Interviewer: The target is bacterial large ribosomal subunit protein bL17: MRHQRSGKKLGRNSAHRKALYSNLAGALIEHGRIQTTEAKAKAVKPFAEKLITLGKRGDLHARRQALAALRSNDVVHRLFAEIAPRFSDRPGGYTRIVKLGPRQGDAADMVYLELVDFEPATSPLAPPRARREDTAPAEA

The starting design is a 74-residue minibinder: SIYEELKEKVKEYDDLLDFLHLAIDIIDESGNEKLEEPAMLAWMLYRISDDPDEKRRIVEKALEKIEEIEEAEQ

The two are predicted to dock like this:
Amino acid sequence: MRHQRSGKKLGRNSAHRKALYSNLAGALIEHGRIQTTEAKAKAVKPFAEKLITLGKRGDLHARRQALAALRSNDVVHRLFAEIAPRFSDRPGGYTRIVKLGPRQGDAADMVYLELVDFEPATSPLAPPRARREDTAPAEA
Amino acid sequence: SIYEELKEKVKEYDDLLDFLHLAIDIIDESGNEKLEEPAMLAWMLYRISDDPDEKRRIVEKALEKIEEIEEAEQ
């Protein structure tokens, strides 16, 4: 008696969706703010907060878990070295959702998902640049 | 109902990560975007958990949330 994995019958599979959500979490960590739909932000918010908690632990095991999820050494380094230390005195609630209203076209409810200490005026990064969702938005 | 299908399907999987992949595909094919949130959250959290009991609870909570959403749609 052997159980079969059923991956092949789902050929379109959810690879694009999984990449989207992982990239949204990585972009939030890298840039401090992302613009996305409210539905996506609600899914990413608890995950991003767990990642920040891993960064606050700071041990090698936590770093490997974060790397497995984010799959970018640069993003993980920023999470552990820069982002998580800023929240050392906060027990949780590291992100917030700011409503922006409906998007043109499909009228999707758009939001910022941002770190609670996000301050655009103090960021060295460029102003907002993303108008399309084919790239993860930065604070630009 | 997607909840009833997923509740039965979860019994067929030894590796619950494989179940979560199936669940995401089923929800995507259904077109019910309200169910996307609990499935994607479970998949993301599952990948960063080491504790088998926590992993099981993540999947159970996702199924509970899916049931709640579908009941609210009736």

What is the site like?

Designer: It is largely helical and positively charged, with target Arg17, Lys18, Lys42 and Lys50 around a hydrophobic surface including Tyr21, Ala43, Pro46 and Phe47. The binder meets it mainly through helices 2 and 3. All structures and binding outcomes here are predictions, with no measurements behind them. Each step alters the best binder so far, the parent.

Interviewer: What about glutamate in place of Asp18 and phenylalanine in place of Ile48?

Designer: Asp18, in helix 2, has no consistent contact. Ile48, in helix 3, rests against target Phe47, Lys50 and Leu54, and its backbone hydrogen-bonds to Gln65. The variant scores far below the parent, with no reliable placement. The ring may be too bulky, though neither change is isolated.

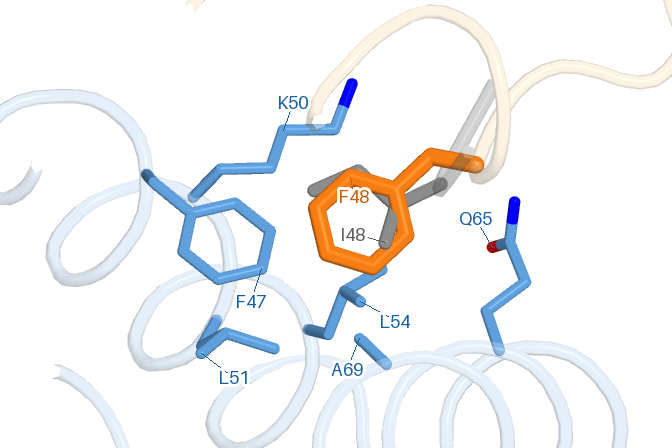
Phenylalanine in place of Ile48 near target Phe47 and Leu54, with the old side chain gray, the new orange and target residues blue. Dashes in these pictures mark polar contacts in a single prediction; the text goes by what most predictions agree on, which may be fewer bonds.

Interviewer: Isoleucine in place of Met40, with tyrosine in place of Met44?

Designer: These helix 3 methionines share target Tyr21. The first also touches target Arg17 and Lys18, the second Ala43 and Phe47. This is a far poorer predicted binder. No convincing complex forms, perhaps because the surface needs flexible side chains.

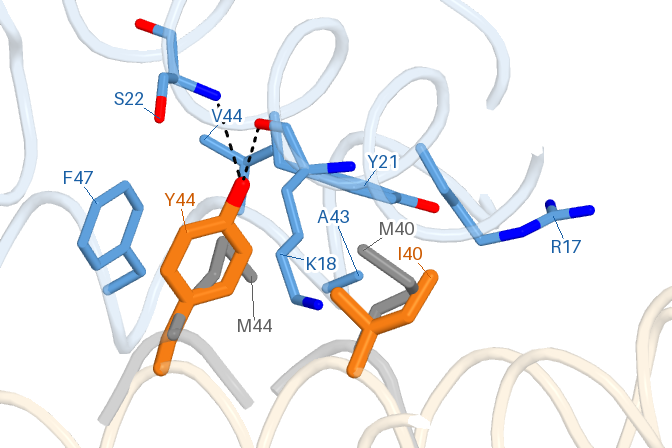
Isoleucine and tyrosine in place of Met40 and Met44, near target Tyr21 and Phe47.

Interviewer: Aspartate in place of His21 and glutamine in place of Glu73?

Designer: His21, in helix 2, touches and hydrogen-bonds to target Lys18; Glu73, in helix 4, has no regular partner. The pair scores above the parent and is kept. Asp21 forms a salt bridge with that lysine, the likelier source of the gain, since Gln73 stays unengaged.

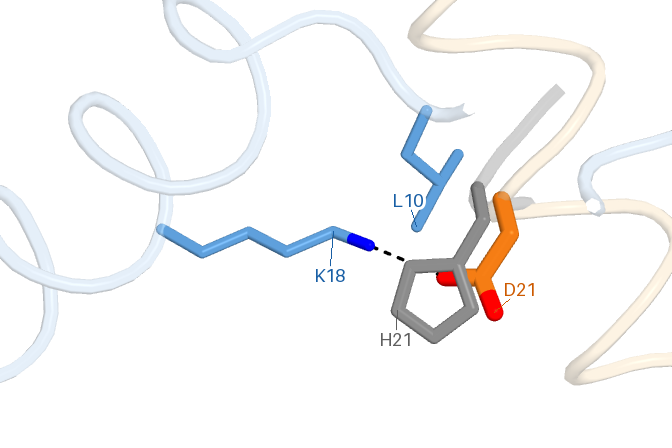
Aspartate in place of His21, near target Lys18.

Interviewer: How about serine in place of Asp50 and tyrosine in place of Glu54?

Designer: The loop residue Asp50 hydrogen-bonds to target His61, and Glu54, in helix 4, pairs with target Lys50. The result is a poorer predicted binder. Both replacements only graze the target, so lost polar contacts probably matter.

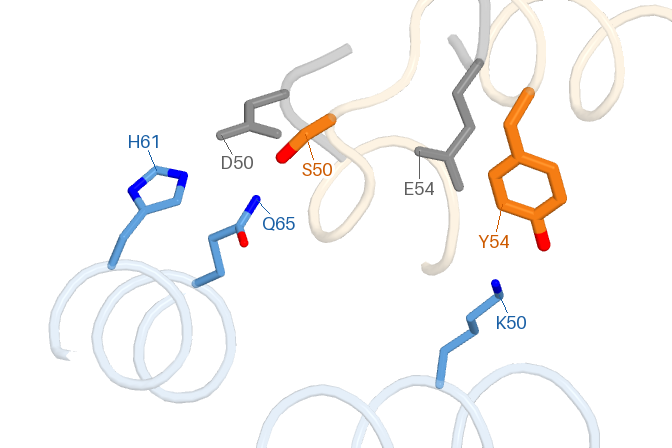
Serine and tyrosine in place of Asp50 and Glu54, near target Lys50 and His61.

Interviewer: And tryptophan in place of Met40?

Designer: Met40 lies against target Arg17, Lys18 and Tyr21. This step scores far below the parent. Tryptophan reaches the same residues, but binder Glu36 loses its packing against Arg17 and Tyr21 and its hydrogen bond to the latter. The large ring seems to crowd its neighbour.

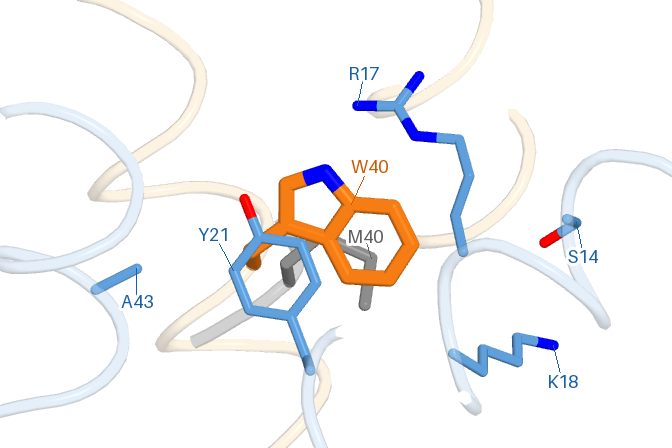
Tryptophan in place of Met40, near target Arg17, Lys18 and Tyr21.

Interviewer: Histidine in place of Ile24, with phenylalanine in place of Asp25?

Designer: In helix 2, Ile24 touches target Ser14, while Asp25 hydrogen-bonds to that serine and contacts target Leu10. Together the changes make a much poorer predicted binder, whose position is uncertain. Added bulk or the missing hydrogen bond could be responsible.

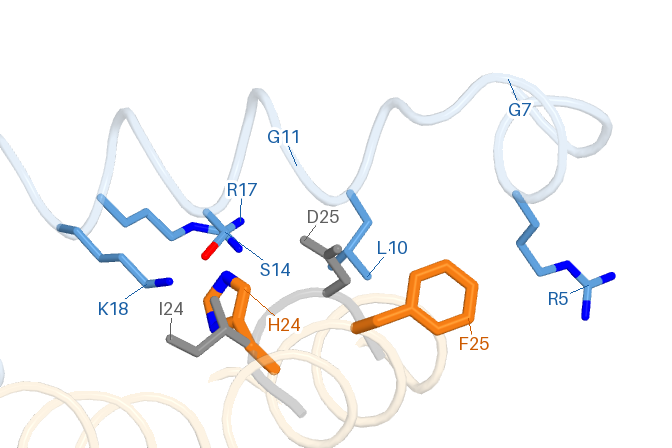
Histidine and phenylalanine in place of Ile24 and Asp25, near target Leu10 and Ser14.

Interviewer: Alanine in place of Asp28 and serine in place of Met44?

Designer: Asp28, in helix 2, makes a salt bridge with target Arg17, and Met44 covers target Tyr21, Ala43 and Phe47. The variant scores far below the parent and has no dependable pose. The small replacements probably sacrifice both charge pairing and hydrophobic packing.

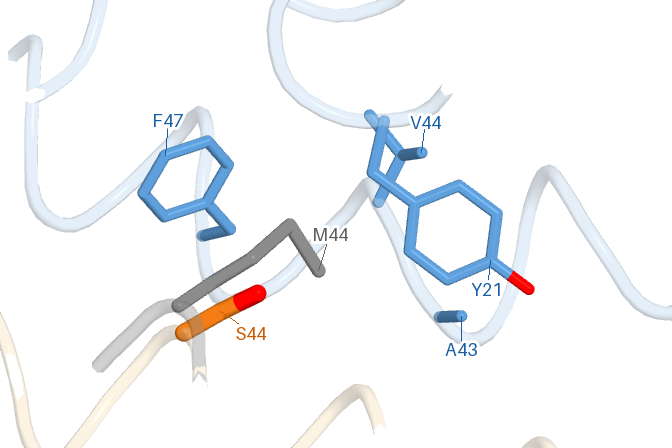
Serine in place of Met44, near target Tyr21, Ala43 and Phe47.

Interviewer: What of tyrosine in place of Ile48 and threonine in place of Asp50?

Designer: Ile48 sits against target Phe47, Lys50 and Leu54, and Asp50 bonds to target His61. A far poorer predicted binder results, without a clear placement. Again a ring at position 48 may not fit, although the loop change could contribute.

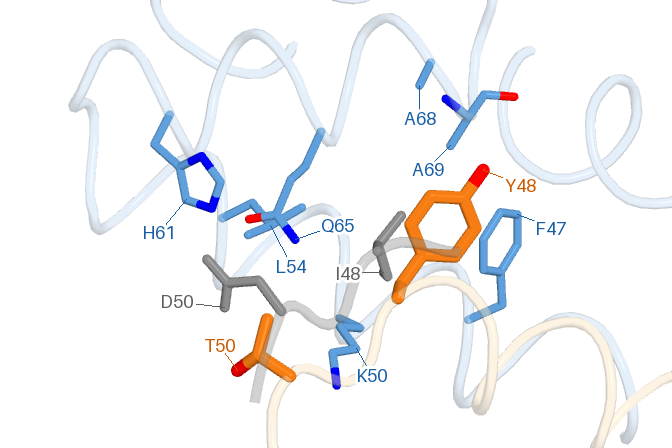
Tyrosine and threonine in place of Ile48 and Asp50, near target Phe47 and His61.

Interviewer: Isoleucine in place of Val10, with arginine in place of Leu41?

Designer: Val10, in helix 1, makes no lasting contact; Leu41, in helix 3, touches target Ala43 and Pro46. This is a better predicted binder and becomes the parent. Ile10 stays off the interface, and Arg41 keeps leucine's partners. Binder Met44 now reaches target Val44, and binder Leu45 target Pro46, suggesting that helix 3 settles more snugly.

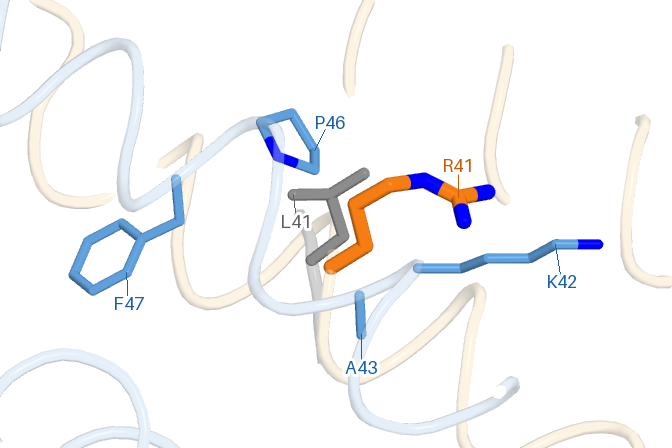
Arginine in place of Leu41, near target Ala43 and Pro46.

Interviewer: Phenylalanine in place of Asp28 and glycine in place of Glu54?

Designer: These acids pair with target Arg17 and Lys50, respectively. The step scores below the parent. Phe28 leans on the arginine, but both salt bridges go, and binder Glu36 loses packing. The ring apparently cannot compensate, and glycine may also loosen helix 4.

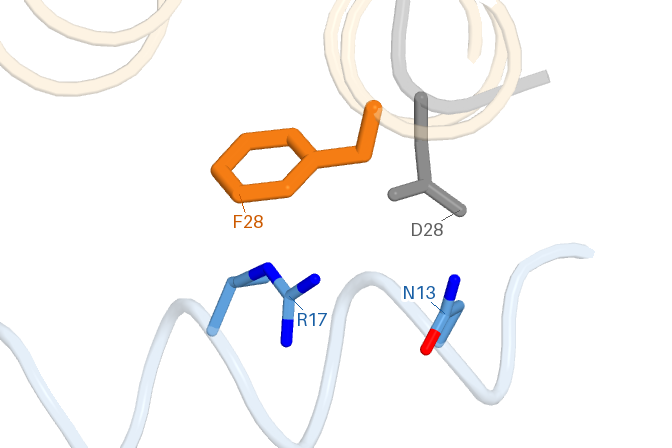
Phenylalanine in place of Asp28, near target Asn13 and Arg17.

Interviewer: How about leucine in place of Glu36 and alanine in place of Met40?

Designer: Glu36, in helix 3, has a salt bridge to target Arg17 and a hydrogen bond to Tyr21; Met40 touches both, plus target Lys18. This is a much poorer predicted binder, lacking a credible pose. Alanine may leave a gap, though its effect is not isolated.

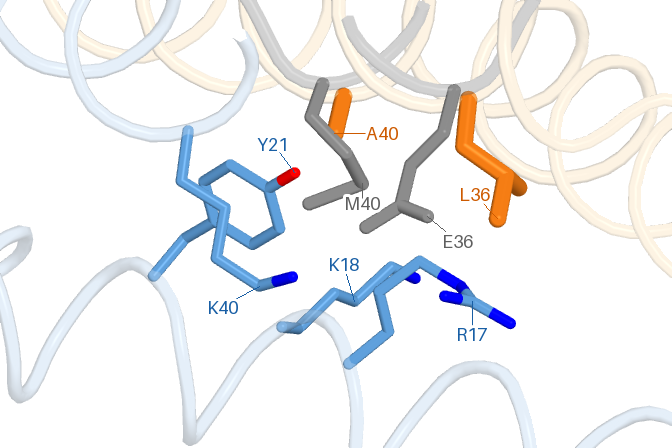
Leucine and alanine in place of Glu36 and Met40, overlaid on the earlier pose near target Arg17 and Tyr21.

Interviewer: And arginine in place of Glu37?

Designer: Glu37, in helix 3, lies against target Lys42 and Ala43. This single change scores far below the parent. No trustworthy arrangement emerges, plausibly because the lysine repels the new positive charge.

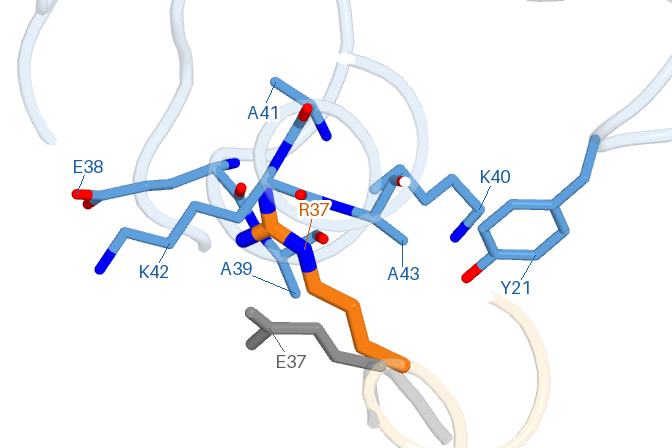
Arginine in place of Glu37, overlaid on the earlier pose near target Lys42 and Ala43.

Interviewer: Glutamate in place of Ser49?

Designer: This loop serine only brushes target Gln65. The variant scores above the parent and is carried forward. Glu49 takes over the salt bridge to target Lys50 from binder Glu54. It may be better placed, but the exchange alone does not explain the gain.

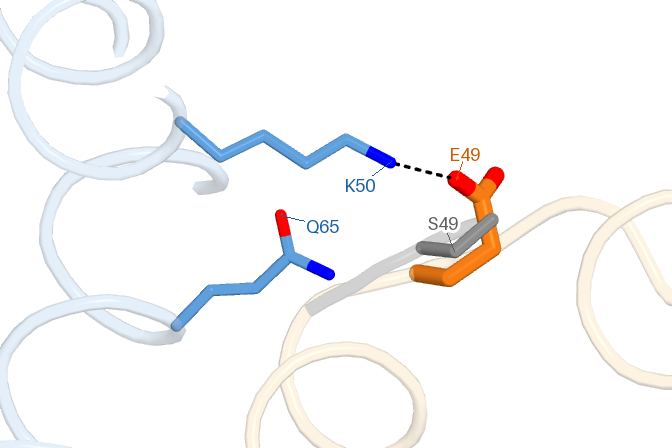
Glutamate in place of Ser49, near target Lys50 and Gln65.

Interviewer: Methionine in place of Asp28, with glutamine in place of Arg41?

Designer: Asp28 pairs with target Arg17, while Arg41 rests on target Ala43 and Pro46. The outcome is a poorer predicted binder. It sits differently, with Met28 against target His16, Arg17 and Leu20, and Gln41 disengaged. The new packing seems not to repay the lost contacts.

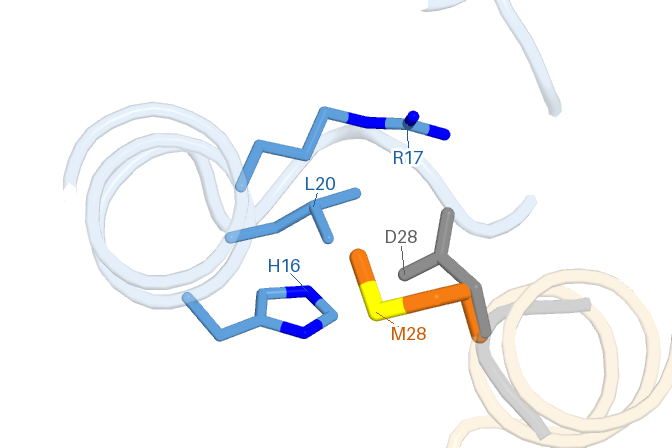
Methionine in place of Asp28 near target His16, Arg17 and Leu20, with the old binder overlaid on the new pose.

Interviewer: What about valine in place of Glu36?

Designer: Glu36 makes both packing and polar contacts with target Arg17 and Tyr21. The variant scores about level with the parent, which stays. Valine retains the packing, and binder Glu33 picks up a salt bridge to that arginine, which may offset the loss.

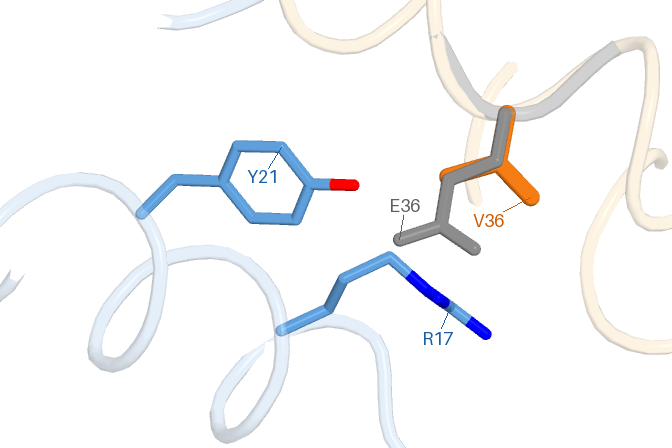
Valine in place of Glu36, near target Arg17 and Tyr21.

Interviewer: Leucine in place of Arg41 and serine in place of Glu49?

Designer: Arg41 touches target Ala43 and Pro46, and Glu49 pairs with target Lys50. Reverting both scores far below the parent. Leu41 meets target Pro46 and Phe47, Ser49 skims target Gln65, and binder Met44 loses target Val44. Looser packing and the missing salt bridge probably both count.

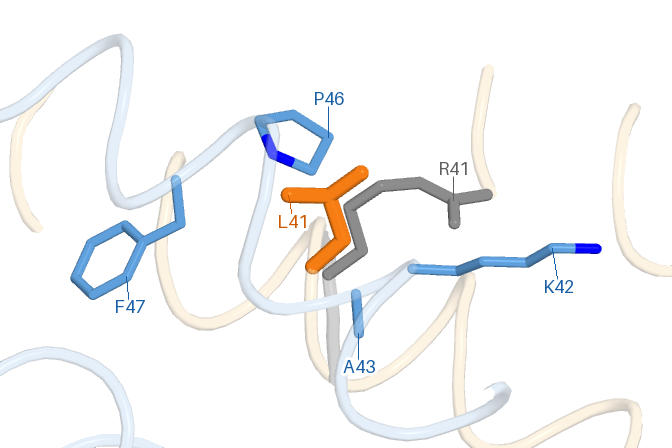
Leucine in place of Arg41, near target Pro46 and Phe47.

Interviewer: Which design is best overall?

Designer: The one carrying Ile10, Asp21, Arg41, Glu49 and Gln73, a far better predicted binder than the start, with a confidently modelled interface: SIYEELKEKIKEYDDLLDFLDLAIDIIDESGNEKLEEPAMRAWMLYRIEDDPDEKRRIVEKALEKIEEIEEAQQ

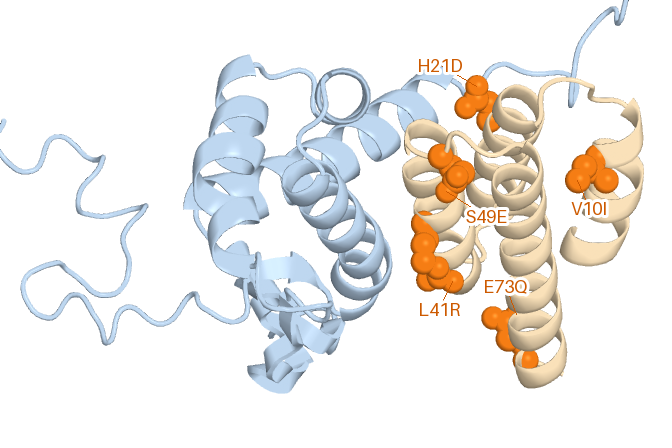
The final complex, with the target pale blue, the binder pale orange and side chains differing from the start as orange spheres.

Interviewer: What does this target want from a binder?

Designer: The predictions favor a nonaromatic hydrophobic core on helix 3: flexible Met40 and Met44 around target Tyr21, with Leu45 and Ile48 against target Phe47. Arginine appears to suit position 41, while position 36 tolerates valine.

Around that core they favor acids, placing binder Asp21, Asp28, Glu37 and Glu49 by target Lys18, Arg17, Lys42 and Lys50, respectively. Binder Asp25 and Asp50 add hydrogen bonds.

They argue most directly against tryptophan at binder position 40 and arginine at 37. Rings at 25, 44 or 48, small residues at 40 or 44, and removing the acid at 28 also look unfavorable, though that evidence comes only from paired changes.